# Design review: an antibody Fv against a DUF4936 family protein

The starting design is an antibody Fv whose loops sit across a helical patch and the adjoining loop of its target, a DUF4936 family protein from Oxalobacteraceae. Every structure and binding effect described here is computed, not measured.

Target sequence: MDLYIYYRVGTAQAISLFGKIKGVQAMLQARLGIAGALKRRPGEQDGLQTWMEIYPDIPPAQADAFSRTLAQALADCGAADLISGERHVEQFEDVAPCA

Starting Fv: VH: EVQLQQSGAELVKPGASVKLSCKASGYKSTDFRLHWVKQRPGRGLEWIGRIYSKYDLTKYNEKFKSKATLTVDKPSSTAYMQLSSLTSEDSAVYYCARRDKSDKGFYYYWGQGTTLTVSS VL: QAVVTQESALTTSPGETVTLTCRSSTGAITDSDLPNWVQEKPDHLFTGLIGGTSNRVPGVPARFSGSLIGNKAALTITGAQTEDEAIYFCALLYDSALVFGGGTKLTVL

A model of the two together, with the target as the first chain:
């Protein structure tokens, strides 16, 4: 199961948020073996950037625990406070059209 | 418009516990960030802790870690703070300050405060 | 732990511009510290004014503005009014913890 998580961040908060997100992603990879990626939409709109966190290949039995661990780490380091507006979480799985 | 309504004044005896509430009105957010703050005359403002309504994620000032317990009820948009083993040092005005999950301005709305008096 | 320092008291007159400041013991205040300003009026009436350095809370009069000046956060009241007599607190957010200044008593005479 893959998580796609997107939100807006002001340019003034972006450098600090980047460091915090990359730190949390490194910790999650070391402790849980789940690699994360961080992308952004090119450019900005109204002084805001759009960022996407991507966590592929989460075992289904671990999905809730991973989401809670991620949320806890982001809250504790203050990353959760630096975004503008809501953090949107989308879950996707592989399409299996031929069964 | 967001409004925060805190529970009424409390007069309690030393050694008791009390549960203070902070209810938001208005349909703006299903999730929120909420801080609790203590004010005593001449002592300024002290941060007690915060709770994020998603996953009930708490963080406490170490001074209050054994005094306060923060909880939320998301369906009613209500945050709670329980204070245990009350002493006269707990006599204060307690505020909640809330930033909604959808907020883009990084600002907080404040409740009207709850006065707690601990008296023998 | 960080210590946030404000002027203890300031005096101004109606129509004047006054600036309140907020300093952190950890260094220069940045936009990532999410400086915010709160007004306290008599009977413990708290009103959020500014968040994220300069973002005015909806309904707050336009005479209130926030900024960074040098290493400090600042609240400026342009054209102070007698009802602006209050205590003003700044707060910074360090790793999800709010750290308050001691408050500035503003007198408008």
């Amino acid at each position: 199961m893959d998580l796609y998580i997107y939100y807006r961040v002001g340019t003034a908060q972006a450098i600090s948020l980047f460091g915090k997100i990359k730190g949390v992603q490194a910790m999650l990879q070391a402790r849980l073996g789940i690699a994360g990626a961080l992308k952004r939409r090119p450019g900005e709109q109204d002084g805001l950037q759009t960022w996407m966190e991507i966590y592929p290949d989460i075992p289904p039995a671990q999905a809730d625990a991973f989401s809670r661990t991620l949320a806890q780490a982001l809250a504790d380091c203050g990353a959760a406070d630096l975004i503008s507006g809501e953090r949107h979480v989308e879950q996707f799985e592989d399409v299996a059209p031929c069964a | 418009e967001v409004q925060l309504q805190q529970s009424g004044a409390e007069l309690v005896k030393p050694g008791a516990s009390v549960k203070l509430s902070c209810k938001a009105s208005g349909y703006k957010s299903t999730d929120f960030r909420l801080h609790w703050v203590k004010q005593r005359p001449g002592r300024g403002l002290e941060w007690i802790g915060r709770i994020y309504s998603k996953y009930d994620l708490t963080k406490y000032n170490e001074k209050f870690k054994s005094k306060a317990t923060l909880t939320v009820d998301k369906p009613s948009s209500t945050a709670y703070m329980q204070l245990s083993s009350l002493t006269s040092e707990d006599s204060a005005v307690y505020y909640c300050a809330r930033r909604d999950k959808s907020d883009k301005g990084f600002y907080y709305y404040w409740g009207q405060g709850t006065t707690l008096t601990v008296s023998s | 732990q960080a210590v946030v320092t404000q002027e203890s008291a300031l005096t101004t007159s109606p129509g004047e511009t006054v600036t309140l400041t907020c300093r952190s013991s950890t260094g220069a205040i940045t936009d990532s510290d999410l400086p915010n300003w709160v007004q306290e009026k008599p009977d413990h009436l708290f009103t959020g004014l500014i968040g994220g350095t300069s973002n005015r809370v909806p309904g707050v009069p336009a005479r209130f503005s926030g900024s960074l000046i040098g290493n400090k956060a600042a609240l400026t009241i342009t054209g102070a009014q007698t009802e602006d007599e209050a205590i003003y607190f700044c707060a910074l957010l360090y790793d999800s913890a709010l750290v308050f200044g001691g408050g500035t008593k503003l007198t408008v005479l």

H: and L: mark the heavy and light chains, target residues have no prefix, and numbering is sequential along each chain. CDR-H2 lies along the target helix from Arg68 to Asp76, CDR-H3 follows the backbone from Asp81 to Glu86, and the light chain reaches Ala12, Gln13 and Lys20. Both chains converge on Asp81. Each variant is made from, and compared with, the best design so far, called the parent sequence.

## 1. H:p.Tyr52Arg and H:p.Leu57Thr

Together, H:p.Tyr52Arg and H:p.Leu57Thr are predicted to be strongly deleterious. In the parent, H:Tyr52 rests on Ala75 and Ala80 and hydrogen-bonds to Asp81, while H:Leu57 covers Ala71, Gln72 and Ala75. The variant has no reliable pose. Both replacements are more polar and may suit this alanine-rich surface poorly, but their effects cannot be separated here.

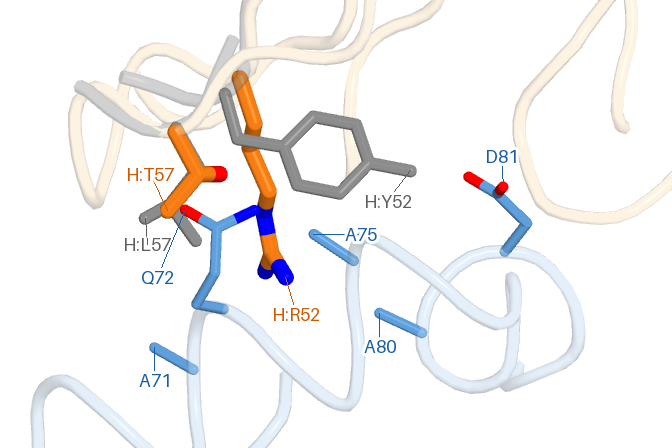
H:p.Tyr52Arg and H:p.Leu57Thr beside Ala71, Gln72, Ala75, Ala80 and Asp81, with old side chains in gray, new ones in orange and target residues in blue. Throughout, dashed lines are the polar contacts of just the one model drawn; the text goes by what most predictions agree on, which may be fewer bonds.

## 2. H:p.Leu57Phe

H:p.Leu57Phe is predicted to be neutral. The ring keeps Ala71 and Gln72 and exchanges Ala75 for Arg68, while H:Lys101 picks up Gly85. One hydrophobic side chain seems to cover the helix about as well as the other, and the parent sequence stays.

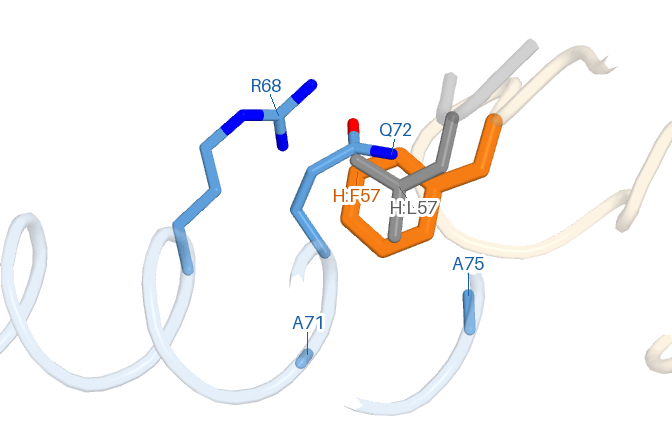
H:p.Leu57Phe with Arg68, Ala71, Gln72 and Ala75.

## 3. H:p.Asp103Asn and L:p.Ser32Tyr

For H:p.Asp103Asn with L:p.Ser32Tyr, the predicted effect is severely deleterious. H:Asp103 forms a backbone-to-backbone hydrogen bond with Gly85, and L:Ser32 grazes Ala12, Gln13, Ser16 and Leu82. The variant cannot be placed with confidence. Tyrosine may be too large for that space, although the lost charge in CDR-H3 could also matter.

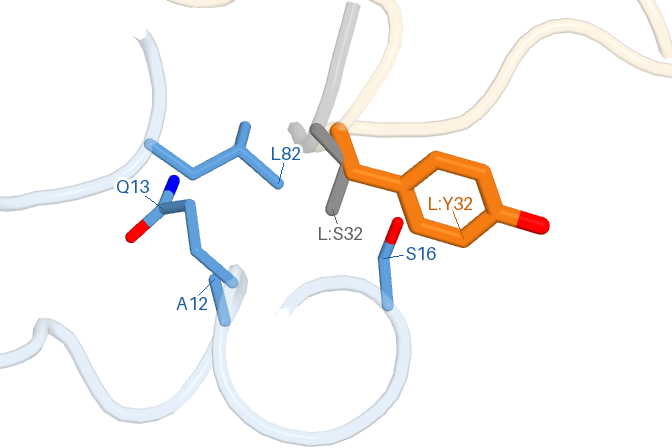
L:p.Ser32Tyr with Ala12, Gln13, Ser16 and Leu82.

## 4. L:p.Leu34Gly

L:p.Leu34Gly is predicted to be highly deleterious. The leucine in CDR-L1 lies against Asp81 and Leu82, and without it no dependable pose emerges. Glycine removes that nonpolar contact and may also loosen the loop.

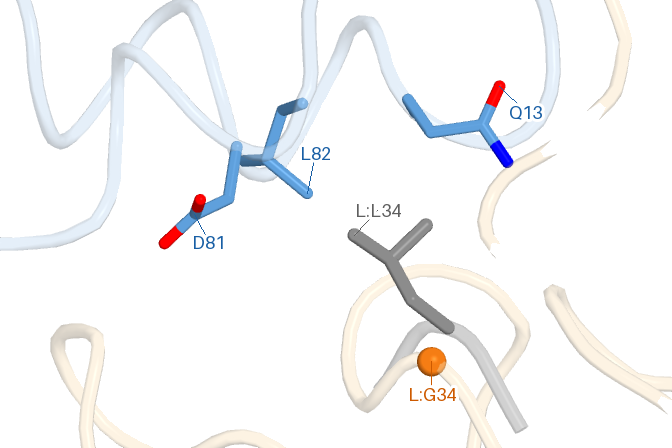
L:p.Leu34Gly with Gln13, Asp81 and Leu82.

## 5. H:p.Tyr52Arg

On its own, H:p.Tyr52Arg is predicted to be strongly deleterious. The tyrosine's contacts with Ala75, Ala80 and Asp81 give way to an uncertain pose, so this mutation could account for the outcome of variant 1. Arginine might in principle pair with Asp81, but it probably crowds a site already ringed by H:Arg33, H:Arg50 and H:Arg99.

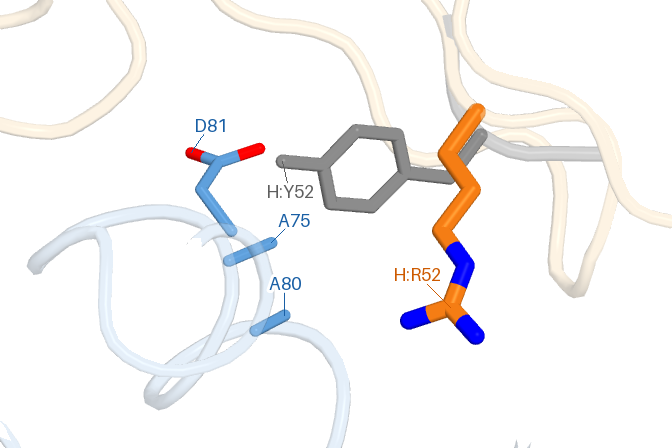
H:p.Tyr52Arg with Ala75, Ala80 and Asp81.

## 6. L:p.Asp31Leu and L:p.Ser96Pro

Combining L:p.Asp31Leu with L:p.Ser96Pro is predicted to be very deleterious. L:Asp31 touches Ala12 and bonds to Gln13 through its backbone, and L:Ser96 hydrogen-bonds to Asp81. No trustworthy pose is found for the variant. Proline cannot donate a hydrogen bond and may distort CDR-L3, making it a plausible but unproven cause.

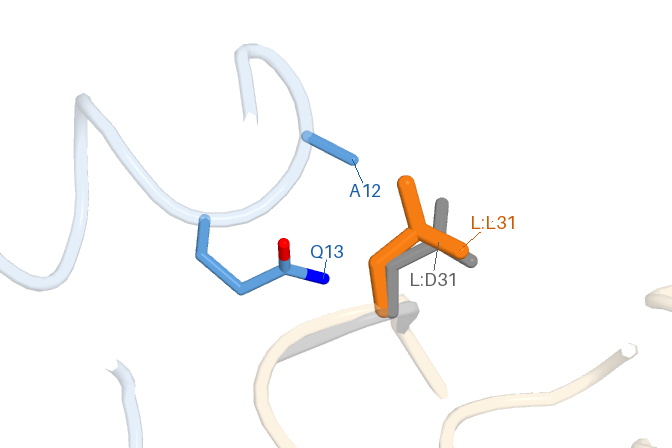
L:p.Asp31Leu with Ala12 and Gln13, the variant laid onto the earlier design's pose.

## 7. L:p.Asp31Asn and L:p.Leu34Pro

L:p.Asp31Asn plus L:p.Leu34Pro gives a strongly deleterious prediction. L:Asn31 preserves the contacts with Ala12 and Gln13, whereas L:Pro34 loses Asp81 and Leu82 and finds no stable replacement. Taken with variant 4, this points to the missing leucine as the likelier problem.

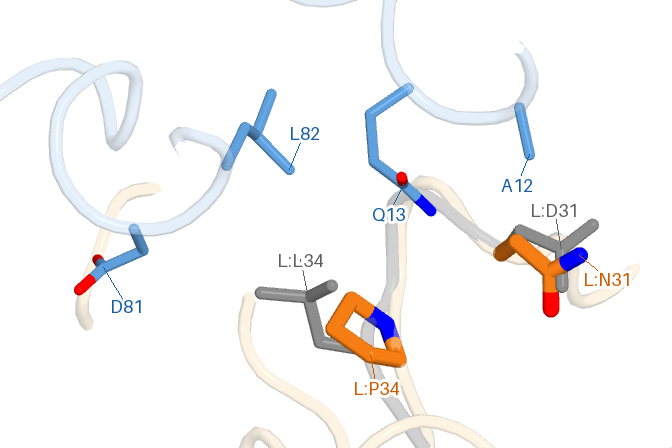
L:p.Asp31Asn and L:p.Leu34Pro with Ala12, Gln13, Asp81 and Leu82.

## 8. H:p.Lys104Tyr and L:p.Ser32Gly

The pair H:p.Lys104Tyr and L:p.Ser32Gly is predicted to be beneficial, and becomes the parent sequence. H:Tyr104 only brushes Ser84, as the lysine did. L:Gly32 stays lightly in touch with Ala12, Ser16 and Leu82 but leaves Gln13, and L:Ser96 gains a hydrogen bond to the Ala75 backbone. These small shifts do not clearly explain the gain, and neither mutation can be credited alone.

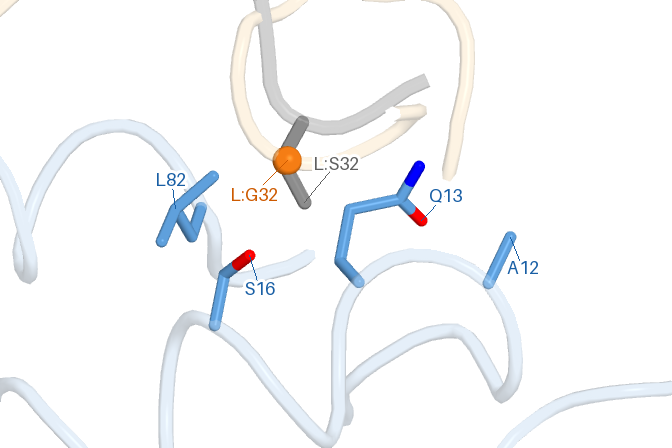
L:p.Ser32Gly with Ala12, Gln13, Ser16 and Leu82.

## 9. H:p.Leu57Ala

H:p.Leu57Ala is predicted to be deleterious. Leucine sits against Ala71 and Gln72 in this parent, while alanine just skims Gln72 and Ala75. The bond from L:Ser96 to Ala75 also disappears. Since phenylalanine is tolerated, the position appears to need enough nonpolar bulk to reach the helix.

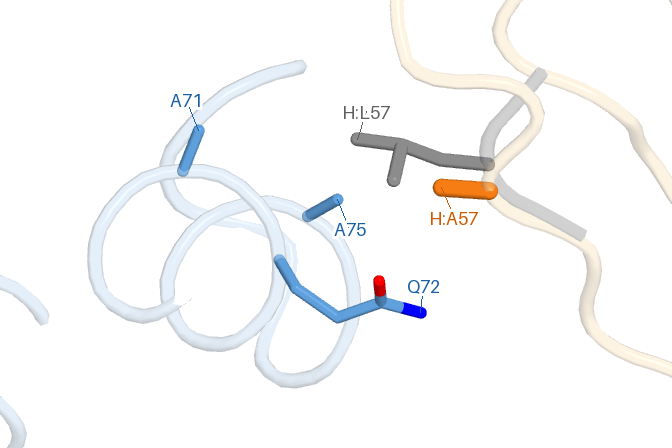
H:p.Leu57Ala with Ala71, Gln72 and Ala75.

## 10. H:p.Tyr52His

A neutral effect is predicted for H:p.Tyr52His, leaving the parent sequence unchanged. Histidine gives up the close contact with Ala75 and the hydrogen bond to Asp81, and only grazes Ala75 and Ala80. That bond therefore looks dispensable, and a largely uncharged ring seems acceptable where arginine is not.

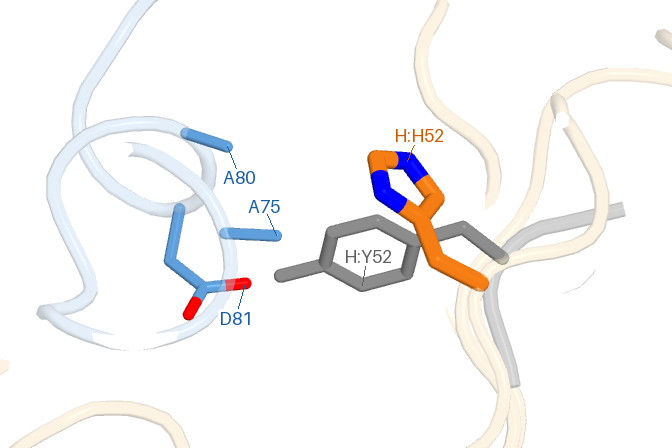
H:p.Tyr52His with Ala75, Ala80 and Asp81.

## 11. H:p.Arg33Phe

H:p.Arg33Phe is predicted to be beneficial and is carried forward. Although H:Arg33 forms a salt bridge with Asp81 in the starting design, in this parent it makes only glancing contact with Ala80, Asp81 and Gly85. Phenylalanine settles against Ala80 and Asp81, probably filling the space better than a loosely engaged charge.

The surroundings rearrange too. H:Lys101 gains hydrogen bonds to the backbone of Ala80 and Ile83, and H:Lys54 to that of Arg87. H:Arg50 loses its salt bridge with Asp76, and H:Tyr52 its contacts with Ala75 and Asp81.

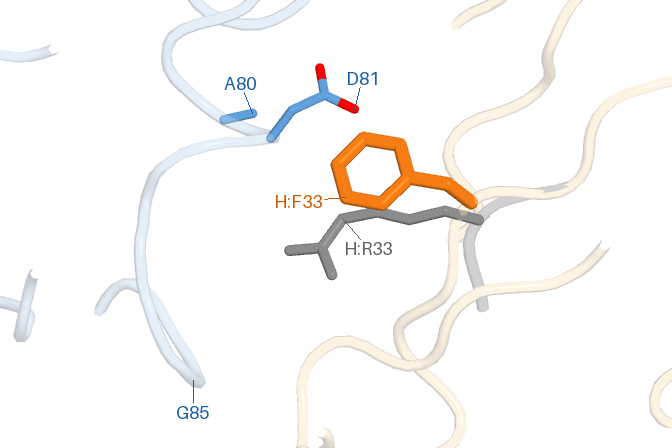
H:p.Arg33Phe with Ala80, Asp81 and Gly85.

## 12. H:p.Leu57Arg and L:p.Asp31Thr

With H:p.Leu57Arg and L:p.Asp31Thr, the prediction is sharply deleterious. H:Arg57 keeps Gln72 and forms a salt bridge with Asp76, but uncovers Ala71 and Ala75. L:Thr31 retains Ala12 and adds a hydrogen bond to its backbone, while H:Lys54 loses Arg87. The new polar bonds may not repay the lost hydrophobic cover, though neither mutation is tested alone.

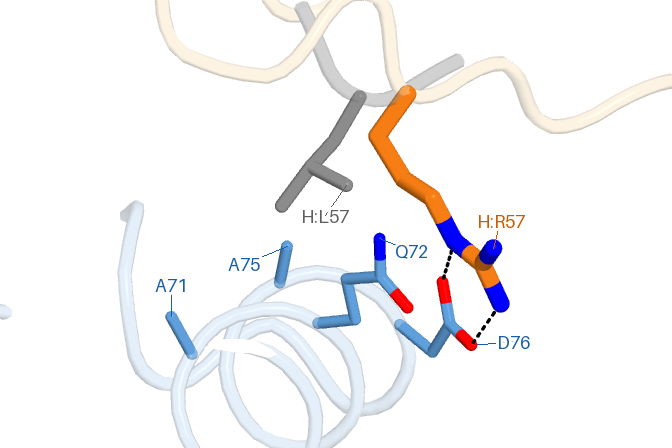
H:p.Leu57Arg with Ala71, Gln72, Ala75 and Asp76.

## 13. H:p.Lys54Gln and H:p.Phe106Tyr

H:p.Lys54Gln and H:p.Phe106Tyr are jointly predicted to be beneficial, and both enter the parent sequence. H:Gln54 drops the hydrogen bond to the Arg87 backbone. H:Tyr106 keeps the ring's contacts with Gln13 and Leu82, adds Ser84, and hydrogen-bonds to the backbone of Gly10 and Leu82.

Elsewhere, H:Ser29 bonds to Glu86, H:Tyr52 and H:Tyr55 regain Ala75 and Arg68 respectively, and H:Lys101 loses a backbone bond with Gly85. The added hydroxyl is an attractive explanation, since it offers polar anchoring without sacrificing packing, but the gain belongs to the pair.

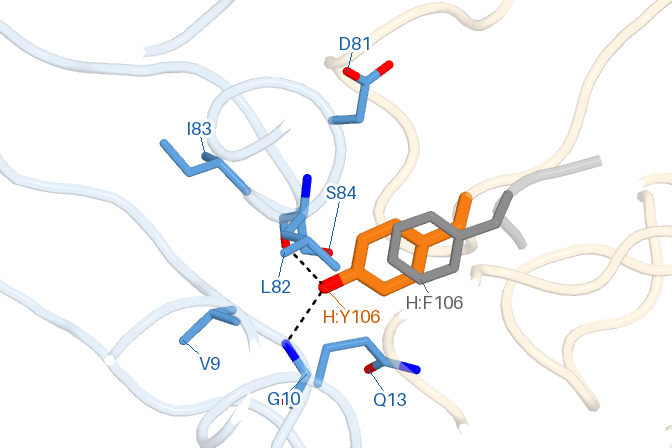
H:p.Phe106Tyr with Gly10, Gln13, Leu82 and Ser84.

## 14. H:p.Ser29Thr and H:p.Arg50Tyr

The variant carrying H:p.Ser29Thr and H:p.Arg50Tyr is predicted to be strongly deleterious. H:Thr29 still touches Glu86 but no longer hydrogen-bonds to it, and H:Tyr50 loses the arginine's bond to the Ala75 backbone. The bonds from H:Lys59 to the Asp76 backbone and from L:Ser96 to Asp81 go as well. A connected polar network seems to unravel, and either mutation could contribute.

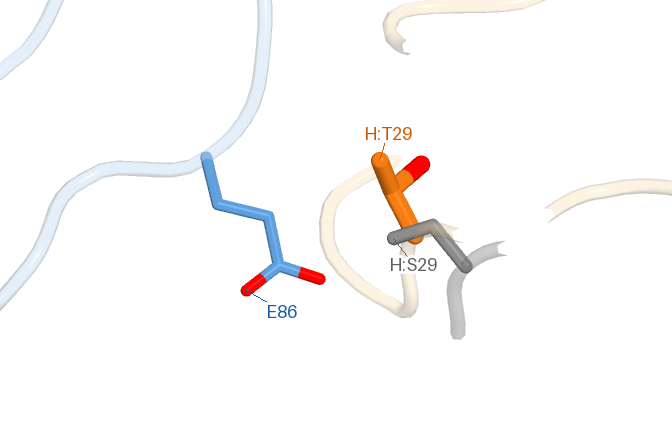
H:p.Ser29Thr with Glu86.

## 15. L:p.Asp31Tyr

L:p.Asp31Tyr is predicted to be neutral and is not kept. Both residues rest on Ala12, and the ring adds no contact. This tolerance suggests that the partner mutations do most of the damage in variants 6, 7 and 12, although those particular replacements at L:31 are never isolated.

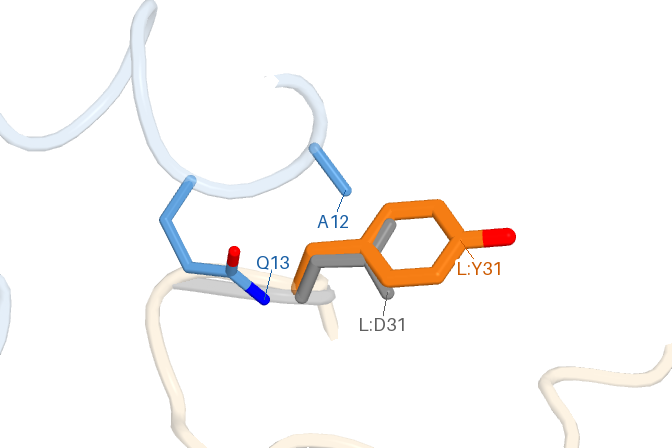
L:p.Asp31Tyr with Ala12 and Gln13.

## The final design

Variant 13 is the best overall. It carries H:p.Arg33Phe, H:p.Lys54Gln, H:p.Lys104Tyr, H:p.Phe106Tyr and L:p.Ser32Gly, and is predicted to be far better than the start, with a confidently modelled interface. In this complex, H:Tyr104 lies against Arg8, Leu48, Ser84 and Gly85, a much fuller contact than when it first appears.

Final Fv: VH: EVQLQQSGAELVKPGASVKLSCKASGYKSTDFFLHWVKQRPGRGLEWIGRIYSQYDLTKYNEKFKSKATLTVDKPSSTAYMQLSSLTSEDSAVYYCARRDKSDYGYYYYWGQGTTLTVSS VL: QAVVTQESALTTSPGETVTLTCRSSTGAITDGDLPNWVQEKPDHLFTGLIGGTSNRVPGVPARFSGSLIGNKAALTITGAQTEDEAIYFCALLYDSALVFGGGTKLTVL

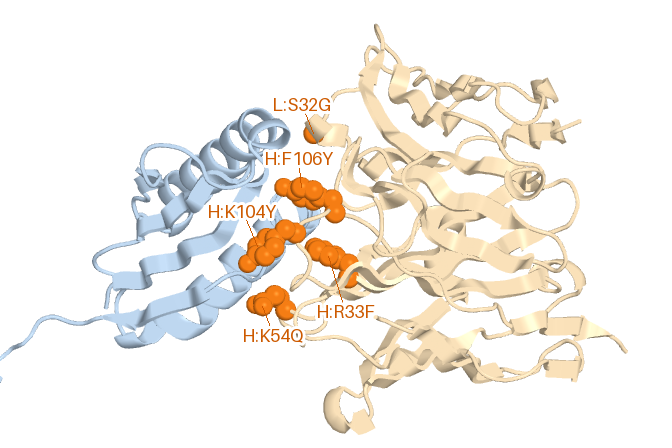
The whole final complex, with the target in pale blue, the binder in pale orange and the side chains that differ from the start as orange spheres.

## What this target wants

The predictions favor nonpolar cover over the target's helical surface: phenylalanine at H:33 against Ala80 and Asp81, tyrosine or histidine at H:52, leucine or phenylalanine at H:57, and leucine at L:34 against Asp81 and Leu82. Tyrosines at H:104 and H:106 and glycine at L:32 are also favored, though each is supported only as part of a pair. L:31 appears permissive.

Around that packing, the models favor keeping hydrogen-bond donors. H:Arg50, H:Lys59, H:Arg99 and H:Lys101 hold the target backbone between Ala75 and Ile83, while H:Ser29 and L:Ser96 engage Glu86 and Asp81. L:Asp95 supplies a salt bridge to Lys20, which no variant tests.

The predictions argue against arginine at H:52 and against shrinking H:57 or L:34. With less certainty, because the evidence comes from pairs, they disfavor arginine at H:57, proline at L:34 or L:96, and tyrosine at L:32 or H:50. Although the site is acidic, neither variant type that adds an arginine improves predicted binding, while replacing a loosely engaged arginine with an aromatic ring does.